The binder covered a mostly helical surface near the N-terminus of its target, a cytidine/deoxycytidylate deaminase-like protein from Pseudomonadota. There, leucines and an alanine lay among charged and polar side chains, with a strand alongside. All structures and outcomes reported here were computed by a predictive model, and real binding may differ.

Target sequence: MYKQEFMLKALALSQESVHHKHGQPFGAVVVKEGKVVGEGYNQVISKLDPTAHGEIEAIRDACQKLDTVNLSGCQLYTSCEPCSICVATMYVVGIEAIYYASDLTSCTKHFKPLENTIYENVDTDDLREQVGMRIEERRITSSQHESEEALVIIKNWAEKAALEESN

Starting sequence of the 75-residue minibinder: SRKAYQLIKDGKLDEENIQFHARLADRLLKHQGSTESPEYKEMFDFLVDRLARRYGEEYKDNIEELLREFVKELQ

Predicted complex (target, then binder):
């Protein structure tokens, strides 16, 4: 299942971030049935989009090219171990396998000189822990409001959507 | 050609980055065993396209020539 050419393409894409300050040097490809269907590299800085990781860009590209948000049957090759944002996205779209080159521990050793710059990393272990908690347990405080009105909107949408799919 | 090396001297092409891409192509070539393999040809074209987008489409032929030369040097 793993094919070297796809990792080599992810590594080539990771170089796109190096010279133009697009973001950290990470790249990825999405593969379906032995063909690249999406490619991306980190563009967090150039797009001012904190979710524009190489994996996310590759997934977005694949969804556009295939005209679907369902990537079941796809594998993702990435130059670095994906963070929580990327993992969640892979589960949402149905990516079946992930191949990665560098791991997060090895990468963060090299990022130490970049503290207090635009490239400063979040604490990925802390992020993983926080994402896994119930909403009321997280450091970001939360409260619930207007749930009845929100549910009316959801109910009406779901009823309309169900009628359209039954045709 | 010698025009391609002049582009490196002029700072239009980054020699180290093209050599890096050549090493990627060479790793696949050593695995595939032939420059005639469809997988190698596709990888080579992919790398040329990436480099041309980075440095300028007008330099694509020079980039291709350099990449072929650097891969040959690694064999």
């Amino acid at each position: 299942m793993y094919k070297q050419e796809f990792m080599l393409k992810a590594l080539a894409l990771s170089q796109e971030s190096v010279h133009h300050k697009h973001g950290q040097p990470f790249g990825a490809v999405v593969v379906k049935e032995g063909k690249v269907v999406g490619e991306g590299y980190n563009q967090v800085i150039s797009k001012l989009d904190p979710t524009a990781h190489g994996e996310i860009e590759a997934i977005r590209d694949a969804c556009q090219k295939l005209d679907t948000v369902n990537l079941s049957g796809c594998q993702l090759y990435t130059s670095c171990e994906p963070c929580s944002i990327c993992v969640a996205t892979m589960y949402v779209v149905g990516i079946e396998a992930i191949y990665y080159a560098s791991d997060l521990t090895s990468c963060t050793k090299h990022f130490k000189p970049l503290e207090n710059t635009i490239y400063e990393n979040v604490d990925t272990d802390d992020l993983r822990e926080q994402v896994g908690m119930r909403i009321e347990e997280r450091r970001i405080t939360s409260s619930q409001h207007e749930s009845e009105e929100a549910l009316v909107i959801i109910k009406n949408w779901a009823e309309k959507a169900a009628l359209e799919e039954s045709n | 050609s010698r025009k391609a090396y002049q582009l490196i001297k002029d700072g239009k092409l980054d020699e180290e980055n093209i050599q890096f891409h050549a090493r990627l192509a060479d790793r696949l070539l050593k695995h595939q065993g032939s420059t005639e393999s469809p997988e190698y040809k596709e990888m080579f074209d992919f790398l040329v396209d990436r480099l041309a987008r980075r440095y300028g489409e007008e330099y694509k032929d020079n980039i291709e020539e350099l990449l072929r030369e650097f891969v040959k040097e690694l064999q």

The binder faced this surface with its second and third helices. Each mutant was made from, and compared with, the best design so far, termed the incumbent.

## Mutant 1: R27Q

R27Q scored about level with the starting design and was not kept. Binder Arg27, in helix 2, lay against target Leu8, and glutamine did the same, suggesting that this contact did not need a positive charge.

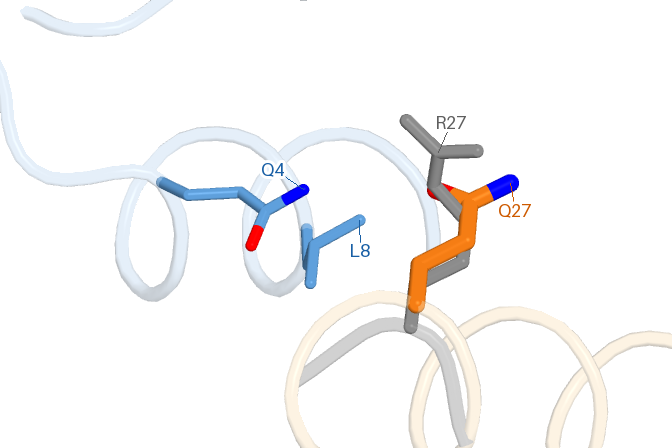
R27Q beside target Gln4 and Leu8, with the old side chain in gray, the new one in orange and target residues in blue. Dashes in these pictures mark polar contacts in a single prediction; the text follows the consensus of the predictions, so the two can differ.

## Mutant 2: E39K

With E39K, the modelled interaction was essentially unchanged, and the starting design stayed. Binder Glu39, in helix 3, sat near the like-charged target Glu5. Lysine formed a salt bridge with Glu5 but approached target Lys3, possibly trading one repulsion for another.

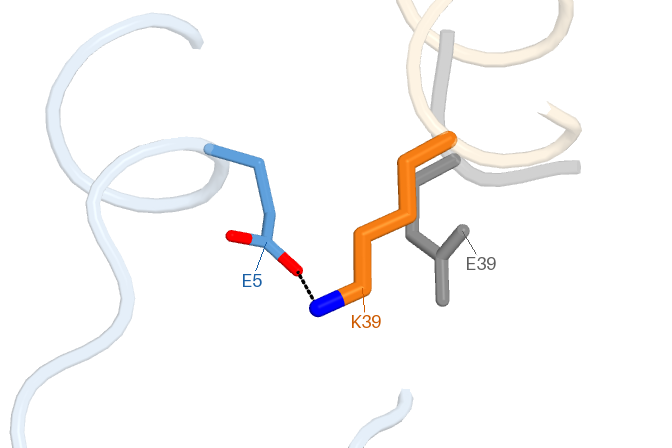
E39K with target Glu5.

## Mutant 3: L24Q+L28V

L24Q+L28V was a far poorer predicted binder and was discarded. In helix 2, Leu24 had rested on target Leu11 and Ala12, and Leu28 on target Glu5. The mutant could not be placed reliably. A polar amide on a nonpolar patch and a shorter side chain at position 28 could each have contributed.

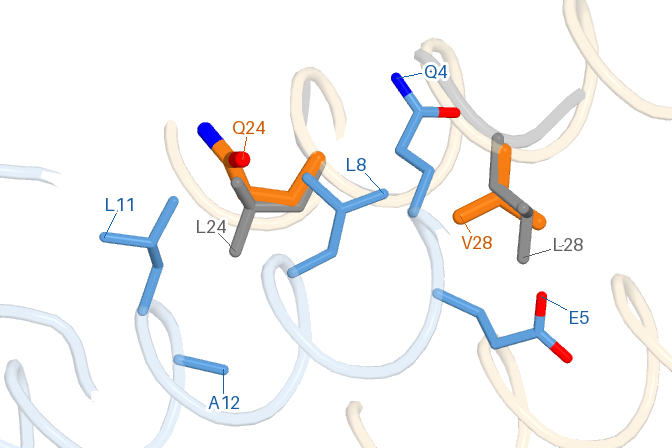
L24Q+L28V laid onto the incumbent's pose, with target Gln4, Glu5, Leu8, Leu11 and Ala12.

## Mutant 4: N17T+F20K

N17T+F20K underperformed in silico and was dropped. Both original helix 2 residues had engaged target Gln15, Asn17 through a hydrogen bond and Phe20 through packing. The mutant's position was uncertain, so disruption around Gln15 was only an inference.

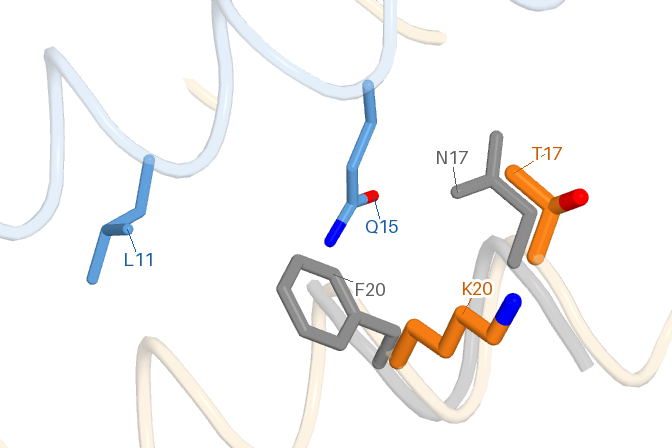
N17T+F20K with target Leu11 and Gln15.

## Mutant 5: Q32E+M43F

Q32E+M43F roughly tied with the incumbent and did not replace it. In helix 3, Phe43 covered target Leu8 and Lys9 as methionine had. In helix 2, Gln32 had made no lasting contact, whereas Glu32 brought a negative charge near target Glu5. The mutations might both have been neutral, or might have offset each other.

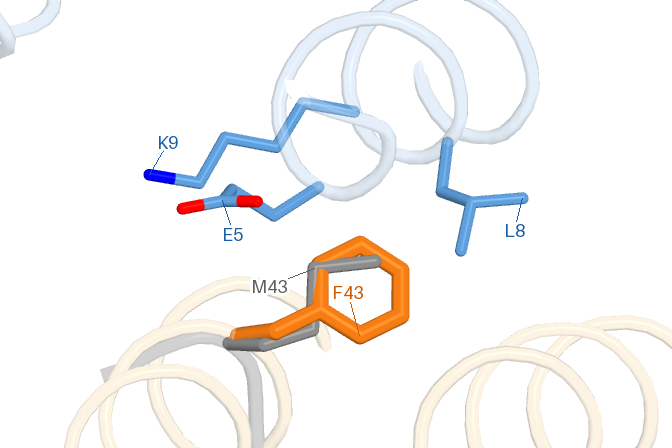
M43F with target Glu5, Leu8 and Lys9.

## Mutant 6: L24Y

L24Y scored below the incumbent and was set aside. Binder Leu24 had fitted against target Leu11 and Ala12, but tyrosine gave no dependable binding arrangement. Its larger ring and polar hydroxyl may have suited this nonpolar patch poorly.

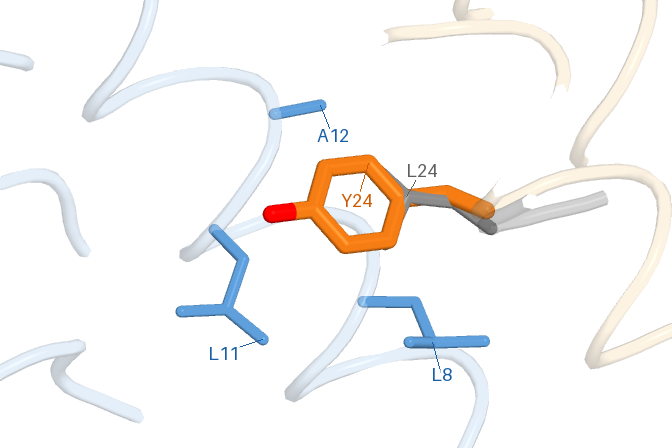
L24Y with target Leu8, Leu11 and Ala12.

## Mutant 7: F20T+M43E

The modelled interface deteriorated sharply with F20T+M43E, which was rejected. Binder Phe20 had contacted target Gln15, and Met43 had lain over target Leu8 and Lys9; the mutant's contacts could not be established. Losing an aromatic ring and placing a carboxylate beside a leucine were both plausible costs.

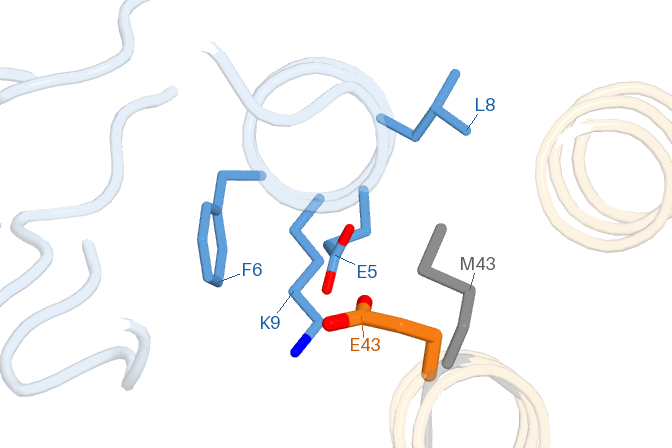
M43E laid onto the incumbent's pose, with target Glu5, Phe6, Leu8 and Lys9.

## Mutant 8: E39V+R54T

E39V+R54T was a far better predicted binder and became the incumbent. Early in helix 3, Val39 replaced the like-charge pairing with target Glu5 by a packing contact. Further along, Arg54 had hydrogen-bonded to the backbone of target Gln15, formed a salt bridge with Glu16 and leaned on His19. Thr54 gave up the first two interactions but stayed against His19 and hydrogen-bonded to it through its own backbone. Binder Arg27 and Arg50 lost their packing against target Leu8 and Leu13, respectively.

Relief of repulsion and a better fit at His19 could each have outweighed the lost contacts, but neither mutation was tested alone.

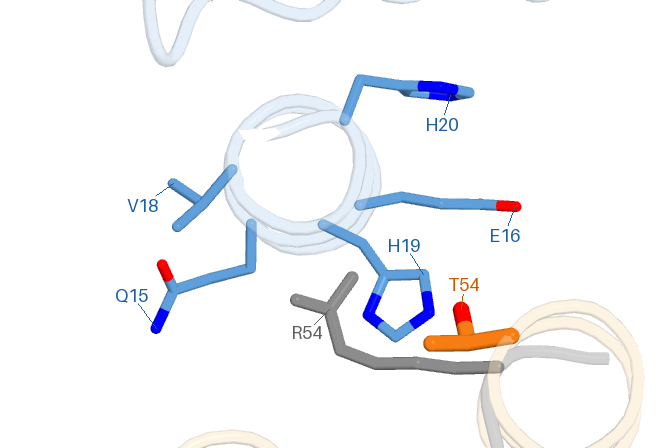
R54T with target Gln15, Glu16, Val18, His19 and His20.

## Mutant 9: F46H

F46H made the modelled interaction much weaker and was not kept. Phe46, in helix 3, had spanned target Lys9 and Leu13, whereas histidine reached only Lys9. Although binder Arg50 regained contact with Leu13, it apparently could not substitute for a nonpolar ring there.

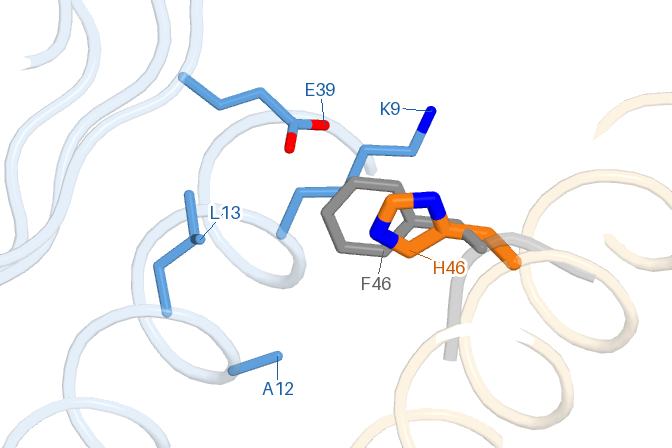
F46H with target Lys9, Ala12, Leu13 and Glu39.

## Mutant 10: D26E+T54V

D26E+T54V performed much like the incumbent in silico, so neither mutation was adopted. Position 26, in helix 2, had no persistent target contact with either side chain. Val54 lost the backbone hydrogen bond to target His19 but nestled against Glu16, His19 and His20, and this wider packing may have compensated.

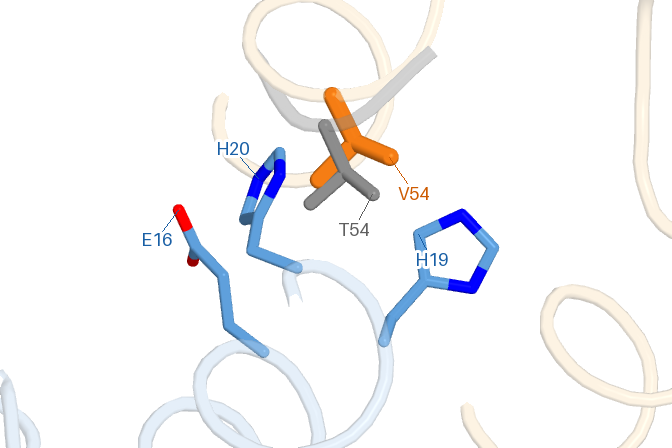
T54V with target Glu16, His19 and His20.

## Mutant 11: M43F

M43F outperformed the incumbent in silico and was carried forward with E39V+R54T. Phenylalanine touched the same target residues as methionine, Leu8 and Lys9, so the contacts alone did not explain the gain; a broader, more rigid side chain may have filled the space better. In mutant 5, Q32E might have masked this benefit, although that design also differed at positions 39 and 54.

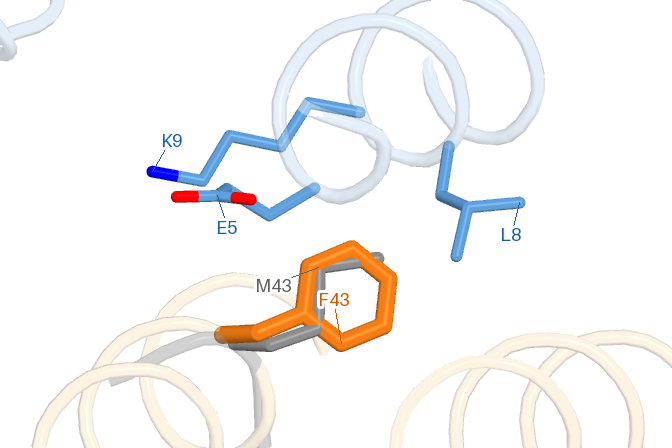
M43F with target Glu5, Leu8 and Lys9.

## Mutant 12: N17G+L28H

N17G+L28H scored far below the new incumbent and was discarded. Gly17 lost the hydrogen bond to target Gln15 and only grazed that residue. His28 retained leucine's contacts with target Glu5 and Leu8, though with a more polar side chain. Among other shifts, binder Asp14 lost contact with target His19, and Val39 with Glu5, suggesting a disturbance at both ends of the interface that could not be assigned to either mutation.

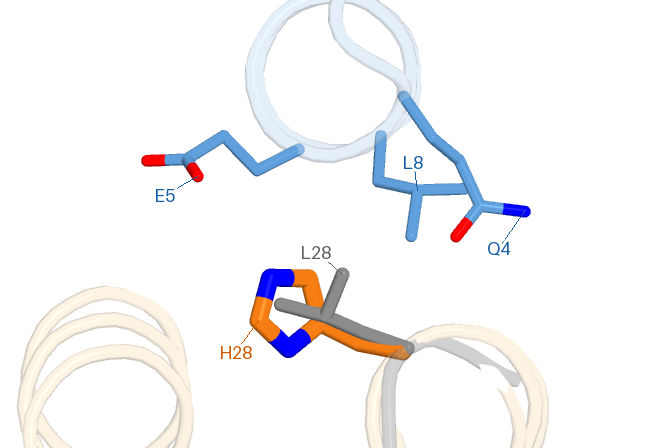
L28H with target Gln4, Glu5 and Leu8.

## Mutant 13: E42Q

With E42Q, the modelled interface deteriorated greatly, and the incumbent stood. Glu42, in helix 3, had formed a salt bridge with target Lys9, which glutamine scarcely reached. Because the two side chains are similar in size, the result pointed to the importance of the negative charge. Binder Arg53 also lost its salt bridges to target Glu16 and Glu39, while Arg50 gained one to Glu16.

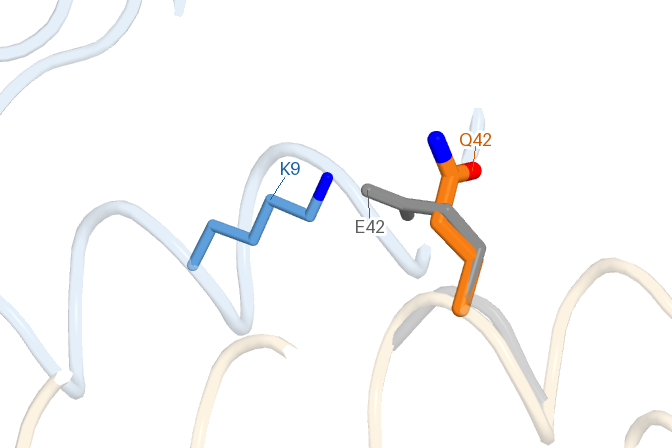
E42Q with target Lys9.

## Mutant 14: L28H+R53Q

L28H+R53Q underperformed by a wide margin in silico and was rejected. It replaced the leucine lying on target Glu5 and Leu8 and removed the helix 3 charge paired with target Glu16 and Glu39. No trustworthy complex emerged. Both mutants containing L28H fared very poorly, which cast suspicion on the histidine without isolating its effect.

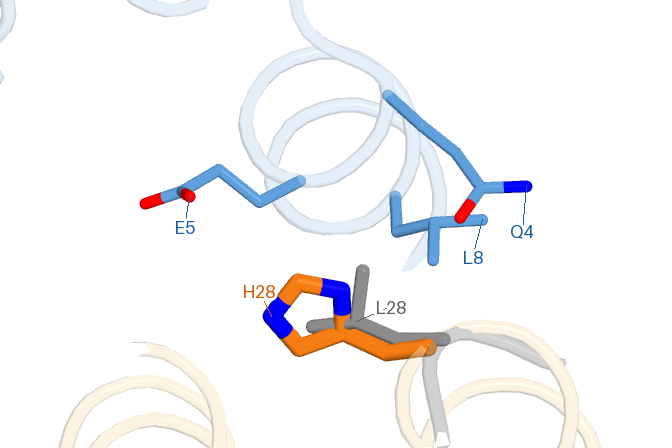
L28H with target Gln4, Glu5 and Leu8.

## Mutant 15: R27Q

On the current incumbent, R27Q again left predicted binding about the same and was not adopted. Arginine and glutamine alike only brushed target Gln4 and Leu8. Binder Arg53 lost its salt bridges while Arg50 gained one to target Glu16, just as with E42Q, so that rearrangement alone was unlikely to explain the decline of mutant 13.

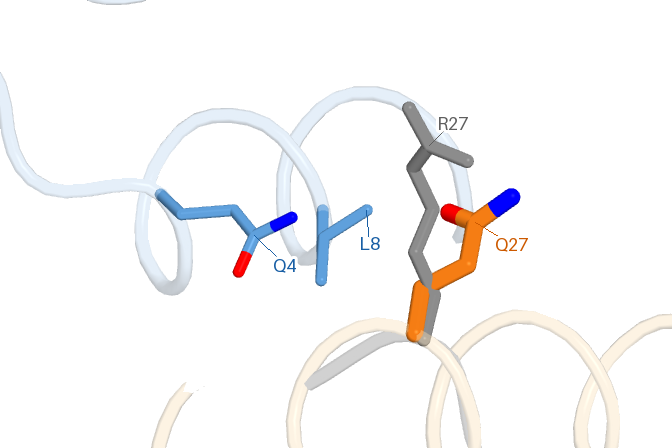
R27Q with target Gln4 and Leu8.

## Mutant 16: H31K

H31K scored on a par with the incumbent, which was retained. Lysine at this helix 2 position rested against target Gln4 as histidine had, suggesting a tolerant edge of the interface. The same salt-bridge changes at binder Arg50 and Arg53 recurred without evident cost.

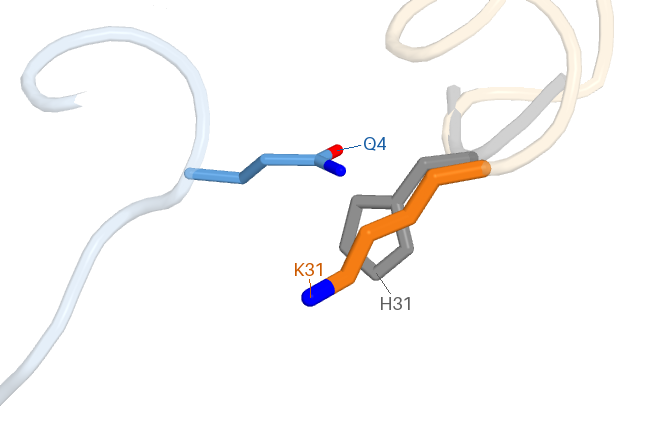
H31K with target Gln4.

## The resulting design and the target's preferences

The best design overall carried E39V+M43F+R54T. It was a far better predicted binder than the start, and its interface was modelled with confidence.

Final sequence: SRKAYQLIKDGKLDEENIQFHARLADRLLKHQGSTESPVYKEFFDFLVDRLARTYGEEYKDNIEELLREFVKELQ

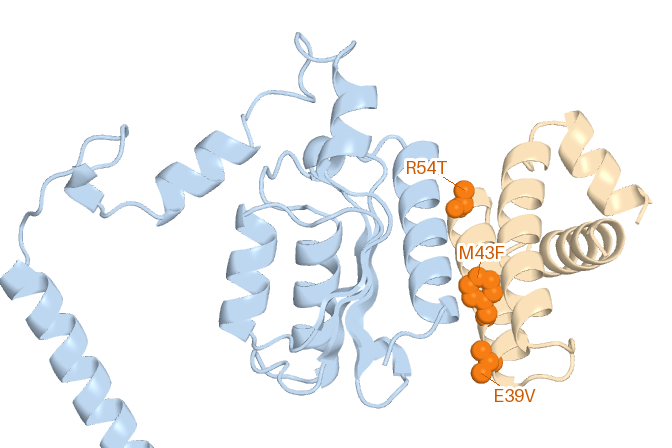
The final complex, with the target in pale blue, the binder in pale orange and the side chains changed by E39V+M43F+R54T as orange spheres.

The predictions favored a nonpolar core along the target's helical surface: binder Leu24 on Ala12, Leu28 on Glu5 and Leu8, Phe43 on Leu8 and Lys9, and Phe46 on Lys9 and Leu13. Beside this core, they favored a negative charge at binder position 42 to pair with target Lys9. Binder Asn17 and Phe20 at target Gln15 also appeared worth preserving, although each was changed only in double mutants.

Toward the ends of helix 3, the preferred combination was small and uncharged, with valine at position 39 against target Glu5 and threonine or valine at position 54 against target His19 and His20. Binder Arg50 and Arg53 complemented the acidic patch of target Glu16 and Glu39, with some freedom in their pairing, while positions 27 and 31 tolerated the polar replacements tried. The predictions argued against neutralizing Glu42 or introducing more polar side chains into the core, with direct evidence at binder positions 24 and 46 and support from paired mutations at 28 and 43.